Mutating a minibinder against a bacterial ribbon-helix-helix protein

A tyrosine stands out on the strand of the target, a bacterial antitoxin-like ribbon-helix-helix domain-containing protein. The starting design, a 92-residue minibinder, meets that ring with leucine and proline side chains, pairs its own strand with the target's, and lays helices against the target's helices.

Target sequence: MRLPSAATRNPRPRTPPRSCSTRRRSRPPSGKPQDVKLTVYVPPAASKRLRLMCIEHDRDLNSYLREGLDMVLEKYGQPSLAEFAKK

Starting binder sequence: PPPEFLKGLEPLEVTVPRKVLKFLKKNAKPIAKDALKMAKEAKKEGDEQKIVSGTLVINVIAAAIAQDPNNGEEEEILEEVLAMAKEANALQ

Here is the predicted structure of the unmutated complex.
């Protein structure tokens, strides 16, 4: 009953496509970058303090920015940075 | 030479998700005001890390607008955000 007696996989050449057609598409670079690099400008004293804080707390500059962004996103009912990064 | 509003400032590179950047630009003025308020409150509490976090948000908004100023309304907004960024940078 579970044994089909007509299981003929006929290798009927459905489409022997002409695979020798030219490689039509140099595919453009996929998609837009998920992250954007920006240059922010700060006073030299602020830049120095940031560098010292990064060293003192063993954190990178973007970690401070991410904290500020998450606070704002939360206030506006938006997904956190981690939720945006999932995509 | 750098633009006049950048005179005497140092560049810092940061990375922001594209969708977040779009949201920041769409709501630039109220977000900058909120971030400045957070930085001012953090100053009163002595929370240096939160001052920095709030200040960086404002600077990112300014950079995002300056990078692609496609209409005249953004020029006025940029001026206001830059003023808030200057105020926030002075808290440090």
């Amino acid at each position: 009953m579970r044994l089909p007696s007509a299981a003929t996989r006929n290798p009927r050449p459905r489409t022997p496509p002409r695979s020798c057609s030219t490689r039509r598409r140099s595919r453009p670079p996929s998609g837009k970058p998920q992250d954007v690099k920006l240059t922010v400008y700060v006073p030299p004293a602020a830049s120095k303090r940031l560098r010292l804080m990064c060293i003192e707390h063993d954190r990178d500059l973007n970690s401070y920015l991410r904290e500020g962004l998450d606070m704002v996103l939360e206030k506006y009912g938006q997904p956190s940075l981690a939720e945006f990064a999932k995509k | 030479p750098p633009p006049e509003f950048l005179k005497g400032l140092e560049p810092l590179e940061v990375t922001v998700p594209r969708k977040v950047l779009k949201f920041l630009k769409k709501n630039a003025k109220p977000i900058a005001k909120d971030a400045l308020k957070m930085a001012k409150e953090a100053k009163k509490e002595g929370d240096e890390q939160k001052i920095v976090s709030g200040t960086l948000v404002i600077n990112v908004i300014a950079a995002a607008i300056a990078q692609d100023p496609n209409n005249g309304e953004e020029e006025e907004i940029l001026e206001e955000v830059l003023a808030m960024a200057k105020e926030a940078n002075a808290l440090q």

All structures and changes in binding described here are computed, not measured in a laboratory. Each candidate carries mutations made to the working design, the best binder so far.

1. Which way does affinity for the target move with T15->S and S53->A? Prediction: It stays about where it is. Binder S15 gives up threonine's contact with target D35 but keeps the backbone hydrogen bond to target N62. On the binder's second helix, A53 trades a hydrogen bond to the backbone of target Y64 for contact with target E67. The starting sequence remains the working design.

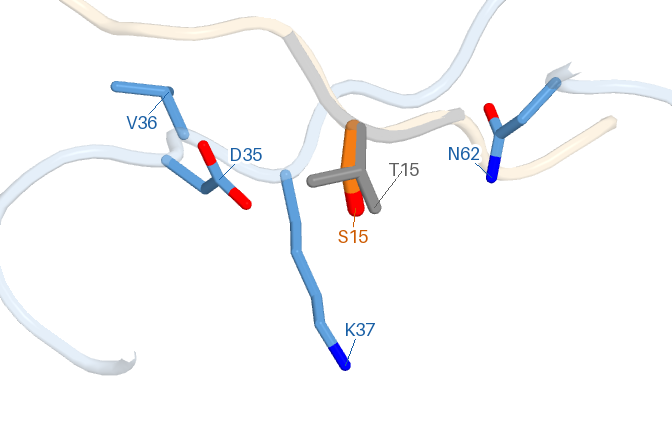
T15->S is shown with the old side chain in gray, the new one in orange, and target D35, V36, K37 and N62 in blue. Throughout, dashed lines are the polar contacts of just the one model drawn; a bond that most other predictions lack is treated as absent in the text.

2. Is binding weaker or stronger after V16->I and N59->V? Prediction: Neither; it is essentially the same. Binder I16 keeps its strand pairing with target V36 and also reaches target L69. Binder V59, on the second helix, adds target V42 to the existing contact with V40. The extra nonpolar contact brings no net gain, and neither mutation is kept.

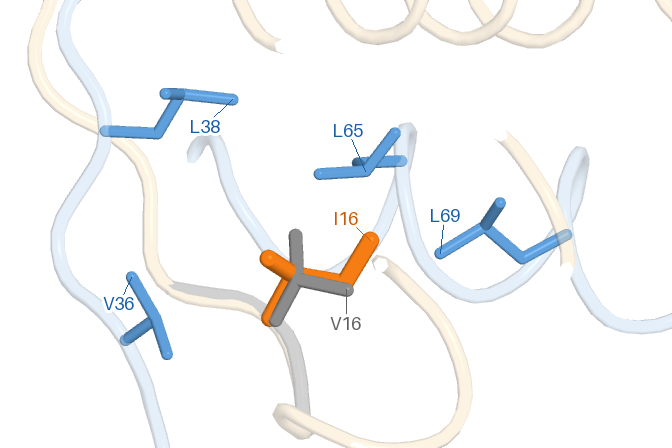
V16->I is shown with target V36, L38, L65 and L69.

3. How does V52->A affect the bound state? Prediction: The bound state is stabilised. On the binder's second helix, valine touches target L50, M53 and Y64, whereas alanine reaches only M53 and Y64. The binder's terminal Q92 also moves from target R49 to A46. A smaller side chain may let the helices settle together more comfortably, though the contacts do not establish this. A52 enters the working design.

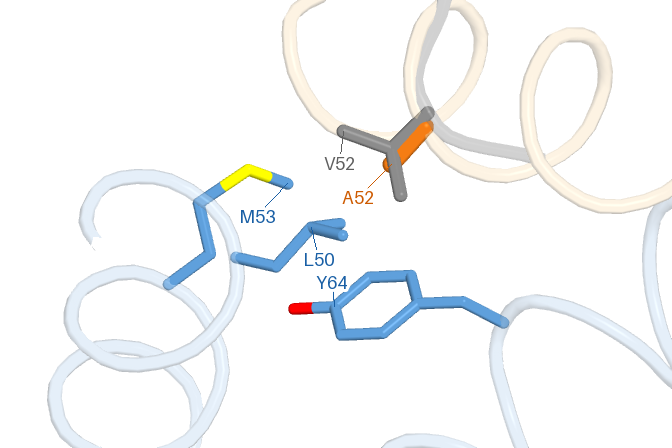
V52->A is shown beside target L50, M53 and Y64.

4. For binding, is the candidate with P17->N and P69->A an improvement or a regression? Prediction: An improvement. At the end of the binder's strand, P17 rests against target L81, while N17 only grazes target Q34, D35, F84 and A85. Binder loop position 69 has no lasting contact with the target either way. Replacing prolines may relax the backbone, but the contacts do not explain the gain, and neither mutation can be credited alone. Both are carried forward.

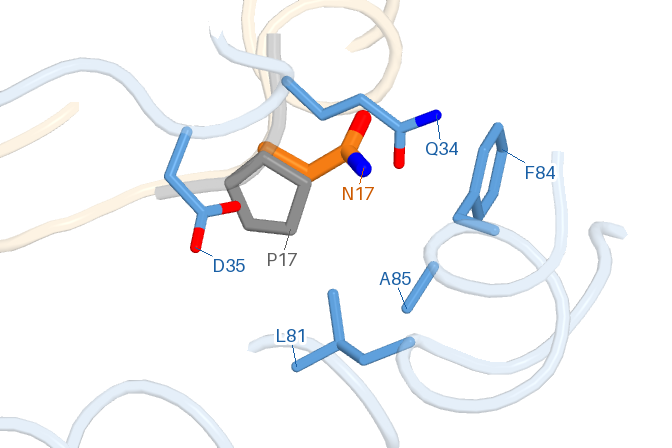
P17->N is shown with target Q34, D35, L81, F84 and A85.

5. What does Q49->E do to affinity for the target? Prediction: It lowers it sharply. Binder Q49, on the second helix, lies against target M53, H57 and Y64 and hydrogen bonds to target R59 and Y64. Glutamate retains only the M53 contact. It is similar in shape but charged and lacks the amide's hydrogen bond donor, which suggests that this site suits a neutral amide. Q49 stays.

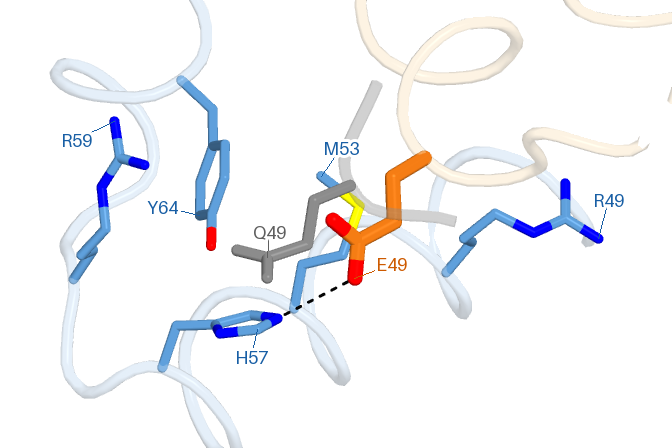
Q49->E is shown among target M53, H57, R59 and Y64.

6. In which direction do L9->I and V57->I move affinity? Prediction: Steeply downward. In a binder loop, L9 spans target Y41, V42 and P43, and isoleucine loses P43. On the binder's second helix, I57 touches target G68 and L69 just as valine does. Either the lost loop contact or extra bulk against the glycine could be responsible. Both mutations are dropped.

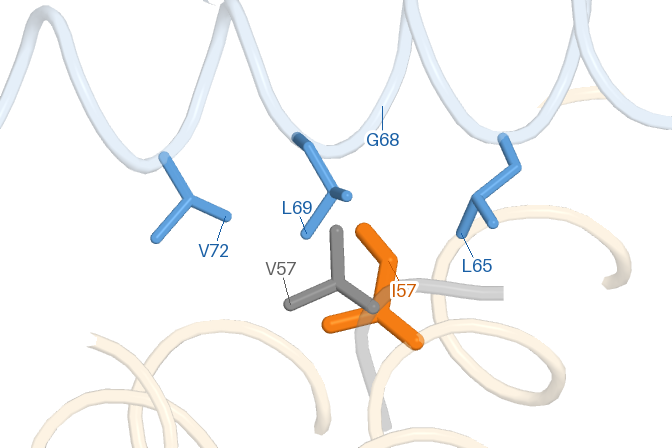
V57->I is shown with target L65, G68, L69 and V72.

7. Is binding weaker or stronger with R18->K and Q49->E? Prediction: Much weaker. On the binder's first helix, K18 keeps the backbone pairing with target Q34 but loses arginine's contact with target K32 and its hydrogen bond to the P33 backbone. Binder E49 again holds only target M53, and sits near the like charge of target E56. Since Q49->E is so costly alone, the effect of lysine is unclear. Neither is kept.

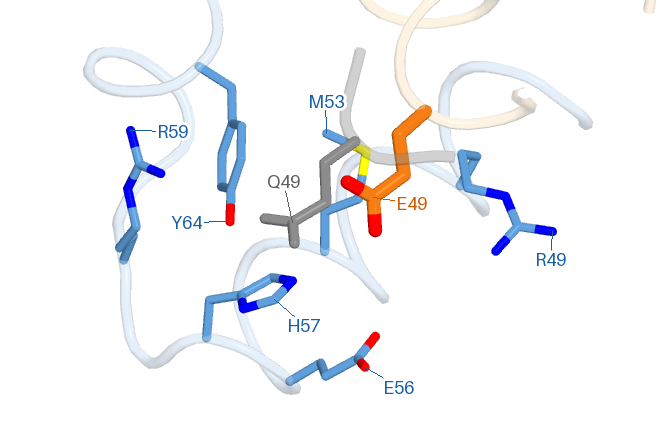
Q49->E is shown with target M53, E56, H57, R59 and Y64.

8. What is the impact of F23->M on the bound state? Prediction: It is strongly destabilised. Binder F23, on the first helix, nestles against target L73, Y76 and Q78. Methionine keeps L73 and finds target F84 but leaves Y76 and Q78, while binder I31 loses target V72. A flexible chain seems a poor substitute for the broad aromatic ring here, and F23 stays.

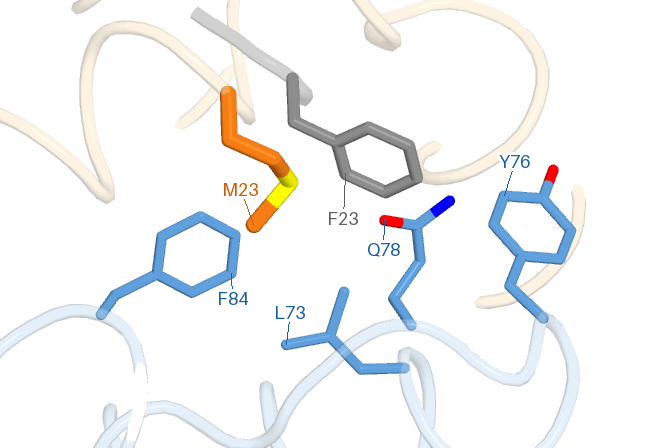
F23->M is shown beside target L73, Y76, Q78 and F84.

9. Do R18->V and L56->K improve binding or set it back? Prediction: They set it far back. Binder V18 loses the contact with target K32 and the hydrogen bond to the P33 backbone. On the second helix, binder L56 sits among target L61, Y64 and L65, whereas lysine touches target L50 and L65. A charge in such a nonpolar patch is probably costly, though either mutation may contribute. The working design is unchanged.

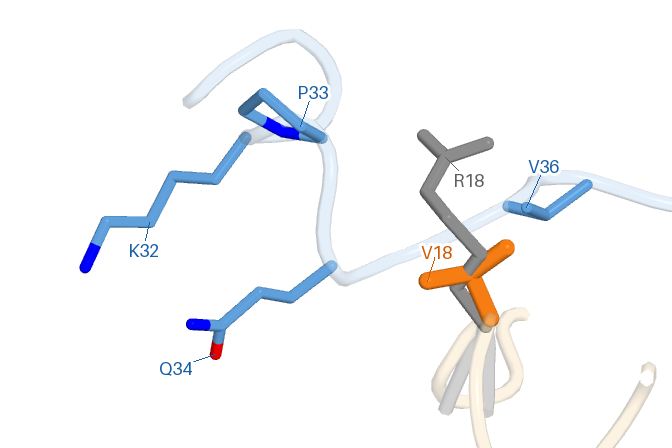
R18->V is shown with target K32, P33, Q34 and V36.

10. What do F23->Q and S53->Q do to affinity? Prediction: They lower it. Binder Q23 touches target F84 in place of L73, Y76 and Q78. Binder Q53 preserves the hydrogen bond to the backbone of target Y64 and adds contact with target M53 and G68. Given candidate 8, loss of the ring is the likelier cause, although the drop is smaller here. Both are set aside.

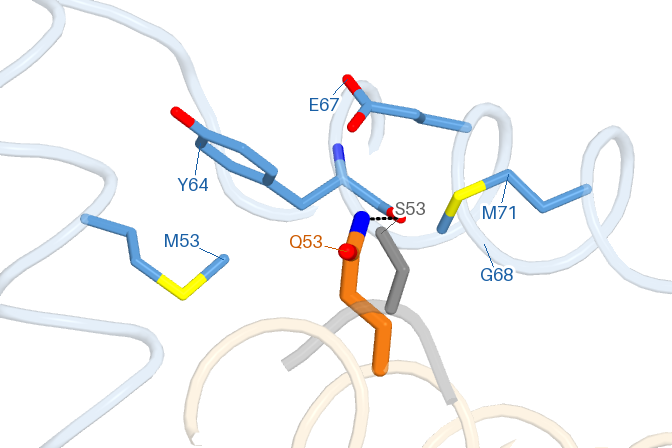
S53->Q is shown among target M53, Y64, E67, G68 and M71.

11. Which way does affinity move with L9->P and I31->L? Prediction: Far downward. Binder P9 keeps target Y41 but loses V42 and P43, and nearby binder L6 comes away from Y41. On the first helix, binder L31 retains isoleucine's contacts with target V72 and Y76. This points to proline reshaping the loop, without isolating it as the cause. Neither mutation is adopted.

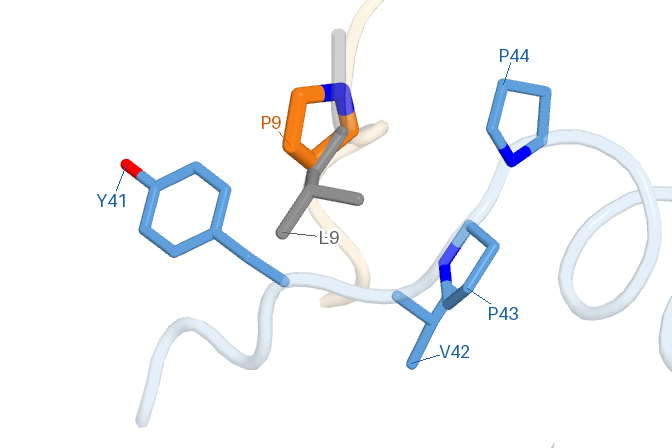
L9->P is shown with target Y41, V42, P43 and P44.

12. Is binding weaker or stronger after E10->I? Prediction: Neither; it is about the same. At the start of the binder's strand, isoleucine keeps the backbone pairing with target V42 and the contacts with target P44 and S47. Only glutamate's hydrogen bond to S47 disappears, so that bond appears dispensable. The working design keeps E10.

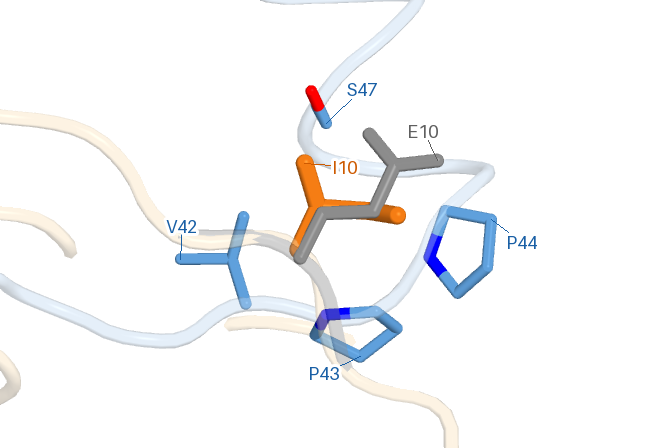
E10->I is shown beside target V42, P43, P44 and S47.

13. How does V16->I on its own affect the bound state? Prediction: The bound state is destabilised. Binder I16 again pairs with target V36 and adds contact with target L69, so no lost contact explains the decline. Candidate 2 is neutral with this mutation, but it also carries N59->V and is built on the starting sequence, and either difference could matter. V16 stays.

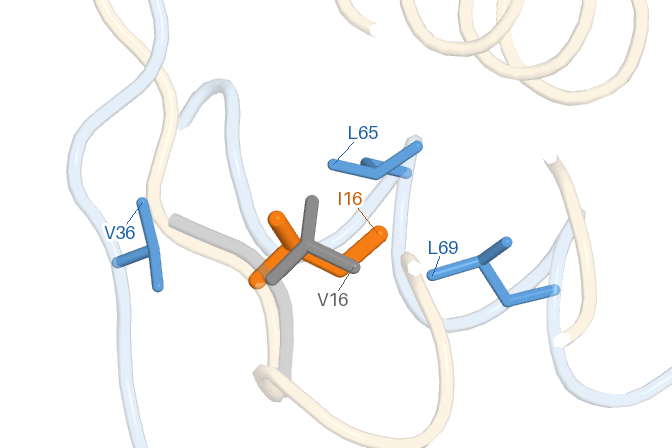
V16->I is shown with target V36, L65 and L69.

14. In terms of binding, are L9->V and N59->F an improvement or a regression? Prediction: A regression. Binder V9, like isoleucine, falls short of target P43. Binder F59 extends from target V40 to V42 and P43, while binder N89 loses its own contact with P43. The shorter loop residue or crowding by the new ring could account for the result. Neither is carried forward.

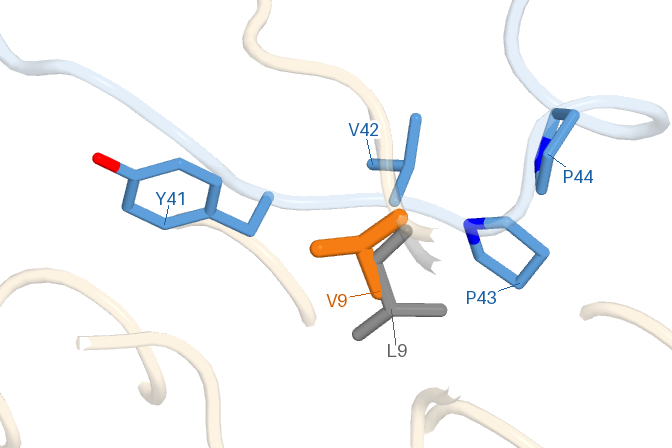
L9->V is shown beside target Y41, V42, P43 and P44.

15. What does L9->F do to affinity? Prediction: It leaves it essentially unchanged. Phenylalanine covers target Y41, V42 and P43 as leucine does, and binder P2 now touches Y41 too. This fits the idea that reaching P43 matters, although the replacements that miss it all come with a second mutation. The working design retains L9.

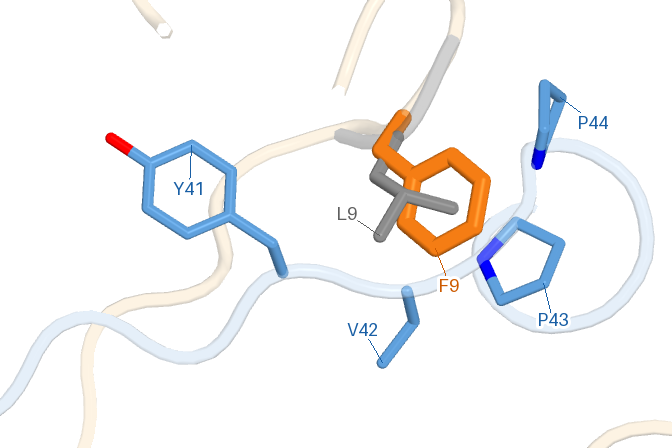
L9->F is shown with target Y41, V42, P43 and P44.

16. Where does affinity go with L12->Y and L21->R? Prediction: Sharply downward. On the binder's strand, Y12 keeps the pairing with target V40 and contacts with V42 and L61, and adds a hydrogen bond to target S47. Binder V14, however, loses target L61. On the first helix, binder R21 still touches target V36 but brings a charge to that nonpolar side chain. Bulk, charge or both may be responsible, and the pair is dropped.

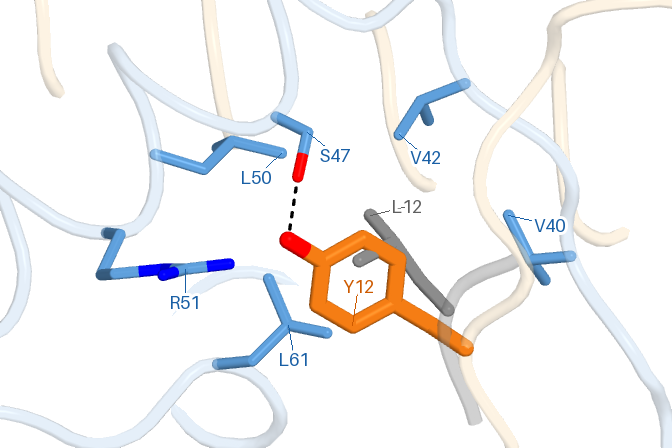
L12->Y is shown among target V40, V42, S47 and L61.

17. Is binding weaker or stronger after V16->F and Q49->W? Prediction: Far weaker. Binder F16 keeps its pairing with target V36 and reaches target L65. Binder W49 touches target M53, Y64, E67 and M71 but gives up H57 and the hydrogen bonds to R59 and Y64. The loss echoes Q49->E, though enlarging binder position 16 may also hurt. Neither is kept.

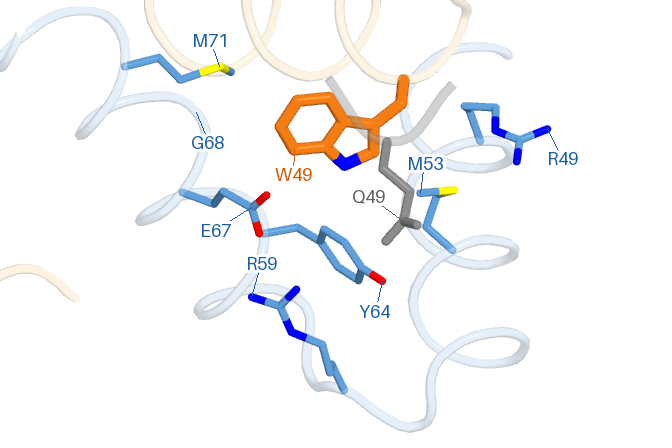
Q49->W is shown with target M53, R59, Y64, E67 and M71.

The best design overall is candidate 4, which carries V52->A, P17->N and P69->A and is predicted to bind far better than the starting design.

Final binder sequence: PPPEFLKGLEPLEVTVNRKVLKFLKKNAKPIAKDALKMAKEAKKEGDEQKIASGTLVINVIAAAIAQDANNGEEEEILEEVLAMAKEANALQ

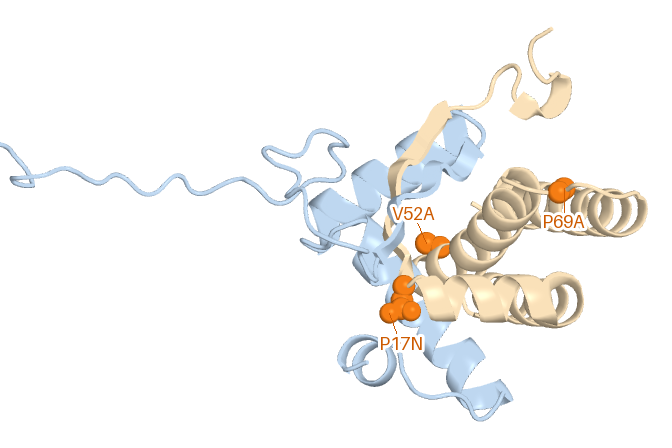
The final complex is shown with the target in pale blue, the binder in pale orange, and side chains that differ from the start as orange spheres.

Against this target, the predictions favor a binder strand whose positions 10, 12, 14 and 16 pair with the backbone of target V42, V40, L38 and V36, backed by nonpolar helix residues such as binder V20, L56, V57 and V60. The clearest side-chain preferences are a neutral glutamine at binder position 49 for target R59 and Y64, a phenylalanine at 23 for target L73 and Y76, and a small alanine at 52 beside target M53. They also favor valine over isoleucine at binder position 16, leucine or phenylalanine at 9 to span target Y41 to P43, and binder N17 with A69 as a pair. Binder position 10 accepts either glutamate or isoleucine.

The predictions disfavor an acid at binder position 49 and loss of the ring at 23. Less certainly, because the evidence comes from paired mutations, they argue against replacing binder R18, enlarging binder L12 or V57, or putting charges at binder positions 21 and 56, where the target offers a nonpolar surface.